User: How does a binder grip a site where greasy side chains lie among exposed loop backbone and acidic groups? The target is bacterial NrdH-redoxin, and the binder is a 70-residue minibinder.

Target: MYMQIKIYSTPMCPYCHMLKDYLKGKGIQFEDINVATDEAAAEEMVKKSGQMGVPVSIIAKDDSTEEVIVGFDKARLNQILGIN

Starting binder: DLRNEINRLAFFVDYQLLKFKRDVREEAEEKGVENGKEILKEVDKIQDEITKEMLKILEKFVKIDEKLNQ

The two are predicted to dock like this:
Amino acid sequence: MYMQIKIYSTPMCPYCHMLKDYLKGKGIQFEDINVATDEAAAEEMVKKSGQMGVPVSIIAKDDSTEEVIVGFDKARLNQILGIN
Amino acid sequence: DLRNEINRLAFFVDYQLLKFKRDVREEAEEKGVENGKEILKEVDKIQDEITKEMLKILEKFVKIDEKLNQ
């Protein structure tokens, strides 16, 4: 299954750094969206996640469905991305 | 929980700084300040300094959260 991953993050967010380091360590590519420099992206993140916290992961699948993960939720990331 | 509060604080501070930077840009344009680009670069440096220090502070709260969950 091909998936596109967007990570909404800010530079001051420690769990954002931990999430990105985790995905990099697994060899998983993602788009890093810095909401500290992009107001429209920040508003999109709030709209899609229903809350005002970072990180938020948007995982878009081939069937046009999206999974929204609030925070660094390793268990849910592993389940959706097939990480053992 | 504390992880959620850390996540929200990180977003809140950065989002407020983003709005502040926009407000500075708009005011410089309204007043016709001829060195507005350099002023915005100074705001960027201040934002970087705040970001660096806030990350250190929030990392301390991450360690507190880890202790609460051990």

Expert: It has to cover the nonpolar surface while leaving polar groups a partner or access to water. This design meets the site with two helices. All structures and binding outcomes here are computed, with nothing measured in an experiment. Each variant is compared with the template, meaning the best design so far.

User: What does Arg3Gln do? In the binder's first helix, Arg3 lies against target Tyr15 and hydrogen-bonds to the backbone of target Phe72.

Expert: This variant is expected to be a stronger binder and becomes the template. Gln3 keeps both interactions and also rests against Phe72, while binder Asn7 gains contact with target Tyr15. The shorter, neutral amide may fit this aromatic patch more snugly.

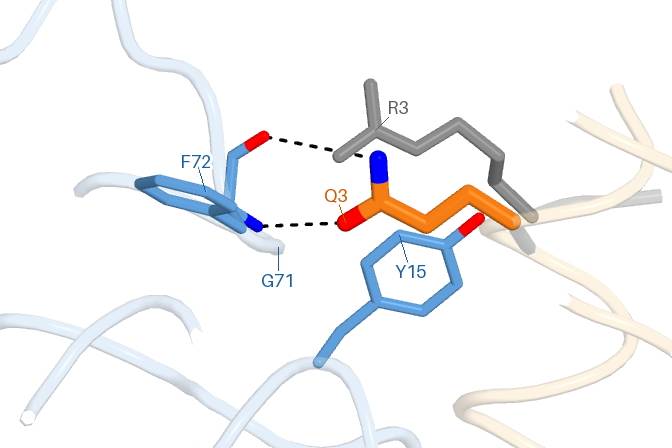
Arg3Gln beside target Tyr15, Gly71 and Phe72, with the old side chain gray, the new one orange and target residues blue. The close-ups each come from a single predicted structure, whose polar contacts are dashed; the text counts only contacts that most of the models share.

User: Farther along that helix, Arg22 forms a salt bridge with target Glu39. What about Arg22Lys?

Expert: Predicted binding is about the same, so Arg22 stays. Lysine makes the same bridge, suggesting that either positive group serves.

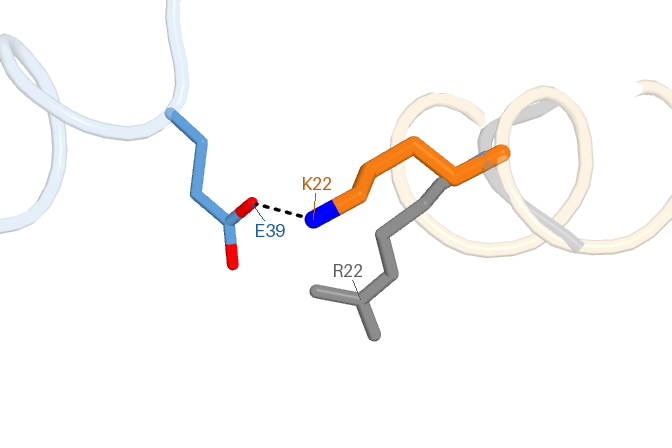
Arg22Lys beside target Glu39.

User: And Lys19Leu, at a first-helix position with no lasting target contact?

Expert: No real change is expected, and the template keeps Lys19. Leucine only grazes target Glu39, probably burying too little surface to matter.

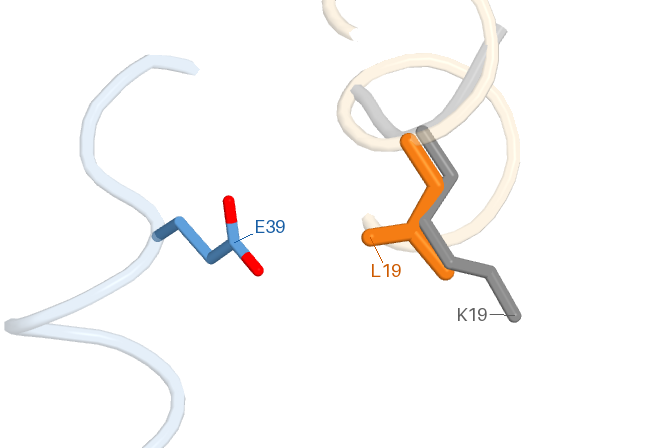
Lys19Leu near target Glu39.

User: Binder Arg8 brushes the target loop at Gln51, Met52 and Gly53. How does Arg8Met fare?

Expert: It is modelled as a comparable binder and is not kept. Methionine just skims Met52 and Gly53, so its hydrophobic side chain seems to find little to hold.

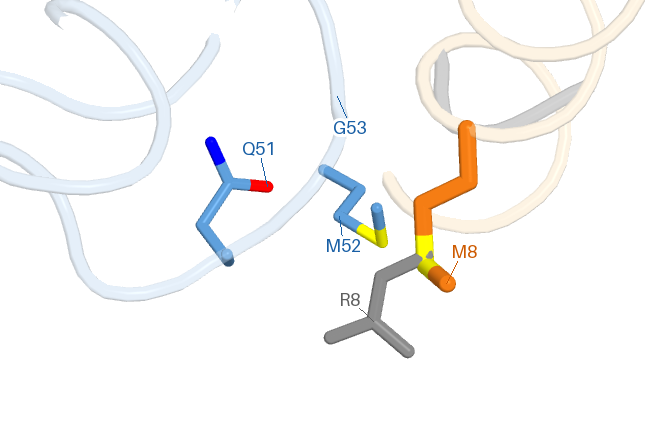
Arg8Met alongside target Gln51, Met52 and Gly53.

User: What happens with Asp14Asn? Binder Asp14 hydrogen-bonds to target Thr10 and sits against that residue, Met12 and Ala36.

Expert: The prediction is essentially unchanged, leaving Asp14 in place. Asparagine has the same neighbors but loses the hydrogen bond, while binder Ala10 gains a backbone hydrogen bond to target Thr10 and contact with target Met12. These changes may offset each other.

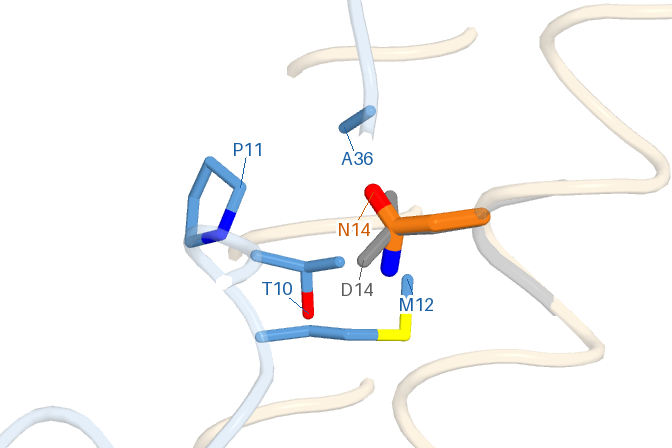
Asp14Asn among target Thr10, Pro11, Met12 and Ala36.

User: The template's Gln3 touches target Tyr15 and Phe72 and bonds to the latter's backbone. What does Gln3Lys give?

Expert: A weaker binder is expected, so Gln3 remains. Lysine still meets target Tyr15 but loses both interactions with Phe72, and binder Asn7 loses its contact with that tyrosine. Reaching the Phe72 backbone, as glutamine and arginine both do, appears to matter.

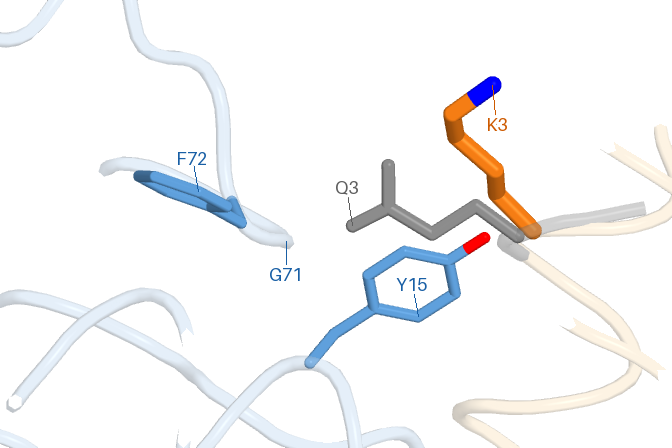
Gln3Lys beside target Tyr15, Gly71 and Phe72.

User: And Gln3Val, replacing that same glutamine at the aromatic patch?

Expert: This variant is expected to be a far weaker binder and is set aside. No reliable bound arrangement emerges, so its contacts cannot be described. Valine is short, has no side-chain hydrogen-bonding group and is less suited to helices, any of which could contribute.

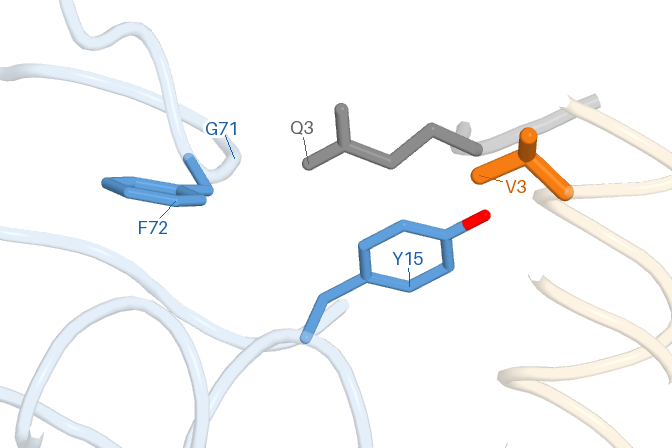
Gln3Val with target Tyr15, Gly71 and Phe72.

User: What about Ala28Val? This first-helix alanine makes no regular contact with the target.

Expert: Binding is predicted to stay level, and Ala28 is retained. Valine does not engage the target either, presumably because the position is too remote.

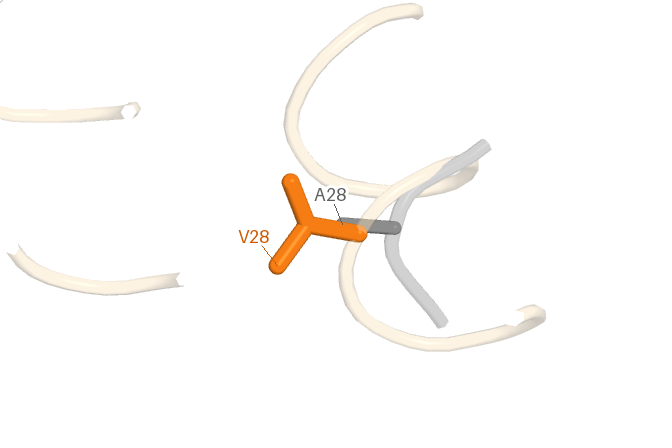
Ala28Val, with no target residue close enough to be drawn.

User: In the binder's second helix, Leu58 rests on target Pro14. What comes of Leu58Ile?

Expert: The expected result is a much weaker binder, so Leu58 stays. Isoleucine touches target Met12 as well as Pro14, and binder Asp14 gains a hydrogen bond to the Met12 backbone. However, binder Ile6 loses target Pro14, and binder Phe11 loses target Val46 and Gly53. Branching closer to the backbone may alter how the helices sit on the site.

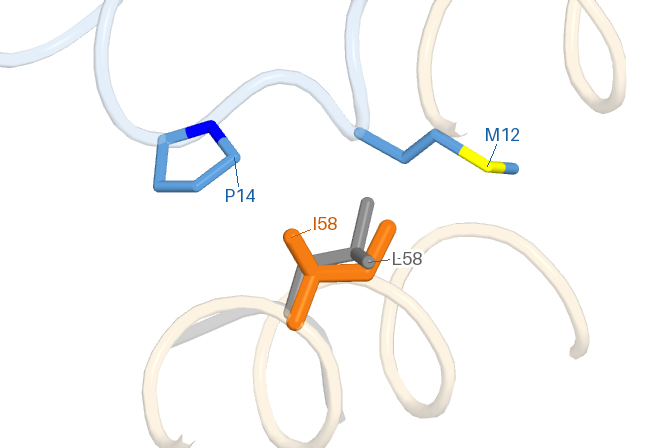
Leu58Ile against target Met12 and Pro14.

User: Returning to binder Arg8 and its light touch on the target's Gln51 to Gly53 loop, what does Arg8His do?

Expert: It is expected to bind about as well as the template and is not adopted. Histidine hydrogen-bonds to target Gln51 and settles against Met52 and Gly53. These added contacts do not explain the flat result.

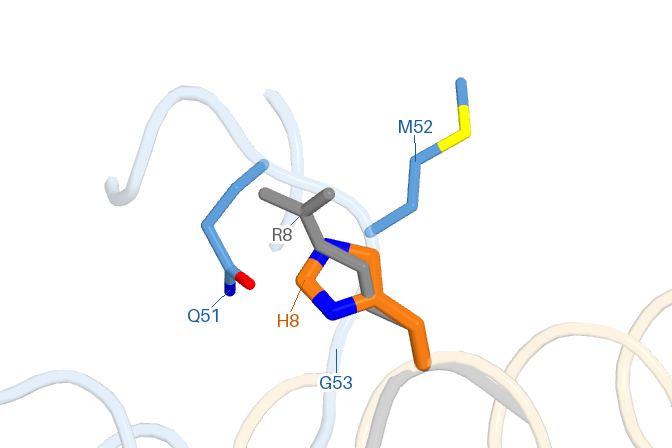
Arg8His alongside target Gln51, Met52 and Gly53.

User: Leu55, in the second helix, covers target Met12, Pro14 and His17. How about Leu55Tyr?

Expert: Neither a stronger nor a weaker binder is expected, and leucine stays. Tyrosine keeps those partners and adds target Cys13, while target Pro14 gains binder Glu59 and loses binder Ile6. There seems to be room for a ring, but little advantage in one.

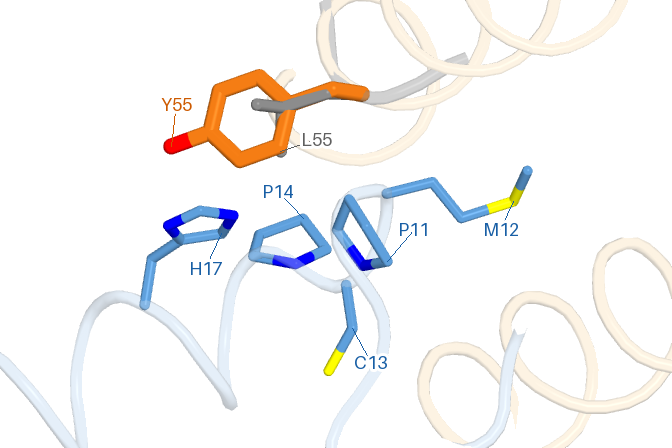
Leu55Tyr near target Pro11, Met12, Cys13, Pro14 and His17.

User: Near the end of that helix, Asp65 hydrogen-bonds to target Tyr15. What is the effect of Asp65Asn?

Expert: A stronger binder is expected, and Asn65 joins Gln3 in the template. The hydrogen bond persists and binder Ile6 loses target Pro14, so contacts alone do not account for the gain. Perhaps a neutral amide sheds water more cheaply than a carboxylate while still partnering the tyrosine.

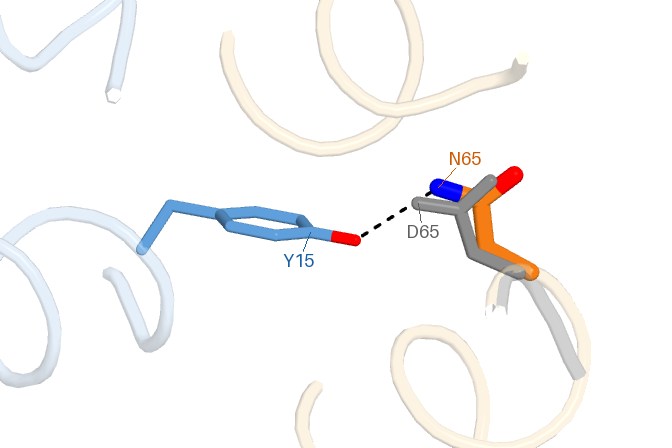
Asp65Asn beside target Tyr15.

User: What about Phe11Val? In the first helix, Phe11 sits among target Val35, Ala42, Met45, Val46, Met52, Gly53 and Val54.

Expert: That mutation is expected to make a far weaker binder, and Phe11 is kept. Valine reaches only Val54. Binder residues Asp14, Tyr15 and Leu18 also lose target Ala36, Ala42 and Glu39, respectively. New contacts elsewhere with target Gly71 and Met12 apparently cannot make up for a largely vacated hydrophobic pocket.

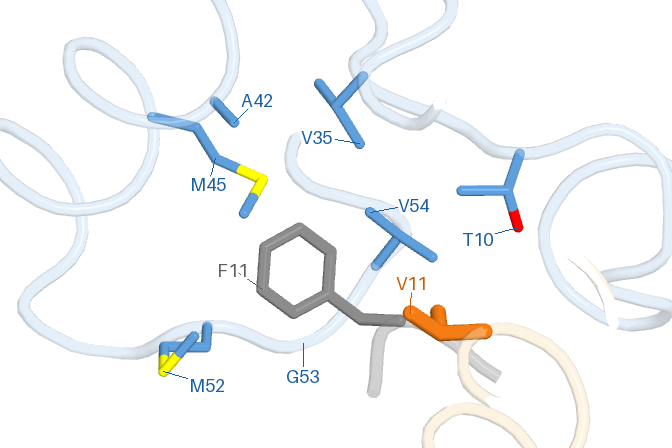
Phe11Val among target Val35, Ala42, Met45, Met52, Gly53 and Val54.

User: With Asn65 now in the template, what does Leu58Ile do? Leu58 still leans on target Pro14.

Expert: This variant is expected to be a weaker binder, though by less than before, and leucine remains. Isoleucine again touches target Met12 and Pro14, and binder Glu59 picks up Pro14. No lost contact explains the decline, but both results suggest that leucine's shape suits this helical position better.

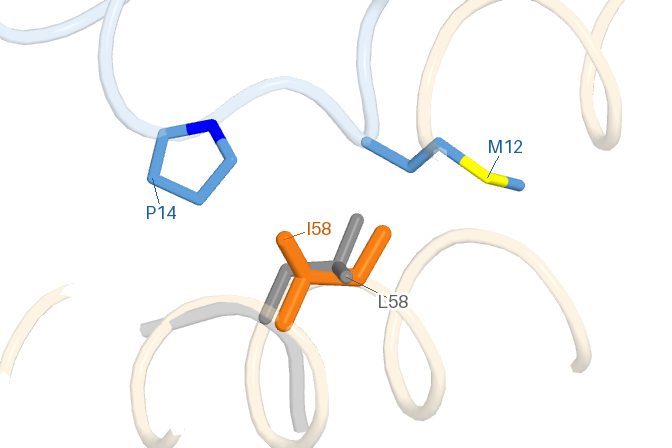
Leu58Ile with target Met12 and Pro14.

User: Leu18, in the first helix, lies across target Ala36, Thr37 and Glu39. How does Leu18Lys compare?

Expert: The prediction is a weaker binder, so the template keeps Leu18. Lysine makes only glancing contact with target Ala36, Asp38 and Glu39. Binder Phe11 also loses target Gly53, and binder Tyr15 loses target Ala42. Despite the nearby acids, close nonpolar contact seems more useful here than positive charge.

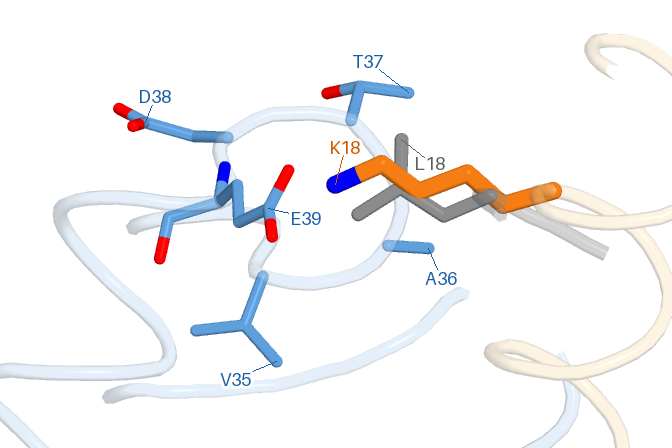
Leu18Lys along the target stretch from Val35 to Glu39.

User: And Asp14Ser? Binder Asp14 still hydrogen-bonds to target Thr10, with target Met12 and Ala36 alongside.

Expert: This variant is expected to be a stronger binder and becomes the template. Serine keeps the hydrogen bond and the contacts with Thr10 and Ala36, giving up Met12. Asparagine also removes the charge but brings no gain, so the benefit may lie in a small, neutral group that still bonds to Thr10.

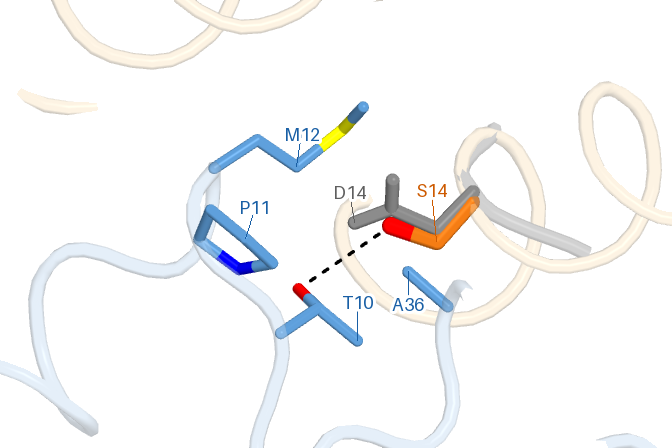
Asp14Ser among target Thr10, Pro11, Met12 and Ala36.

User: Which design comes out best overall?

Expert: The one carrying Arg3Gln, Asp14Ser and Asp65Asn. It is expected to be a far stronger binder than the starting design, and its interface is predicted with confidence.

Final binder: DLQNEINRLAFFVSYQLLKFKRDVREEAEEKGVENGKEILKEVDKIQDEITKEMLKILEKFVKINEKLNQ

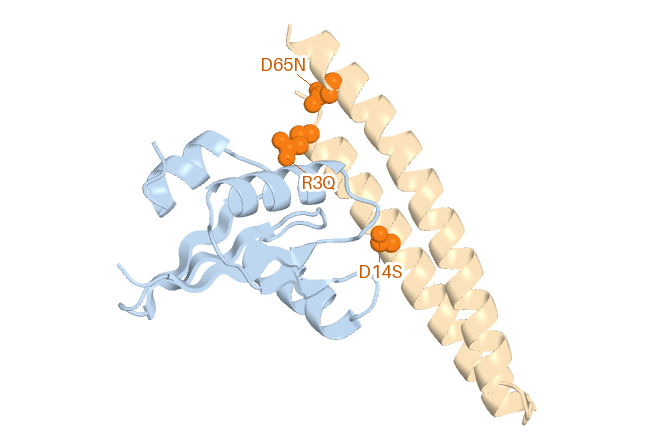
The whole final complex, with the target pale blue, the binder pale orange and the side chains that differ from the start as orange spheres.

User: What does this target want from a binder?

Expert: The predictions favor a well-fitted hydrophobic center: a large side chain such as Phe11 in the pocket lined by target Val35, Met45 and Val54, Leu18 across target Ala36 and Thr37, and Leu58 on target Pro14. Around it, they favor neutral hydrogen-bonding side chains, with Gln3 reaching the target's Phe72 backbone, Ser14 meeting target Thr10 and Asn65 meeting target Tyr15.

They tolerate arginine or lysine at binder position 22, opposite target Glu39, and leucine or tyrosine at 55, and are indifferent to the mutations tried at 8, 19 and 28. They argue against valine at 3 or 11, isoleucine at 58 and lysine at 3 or 18. Extra contacts alone do not ensure stronger predicted binding; side-chain shape and well-placed polar groups appear to count for more.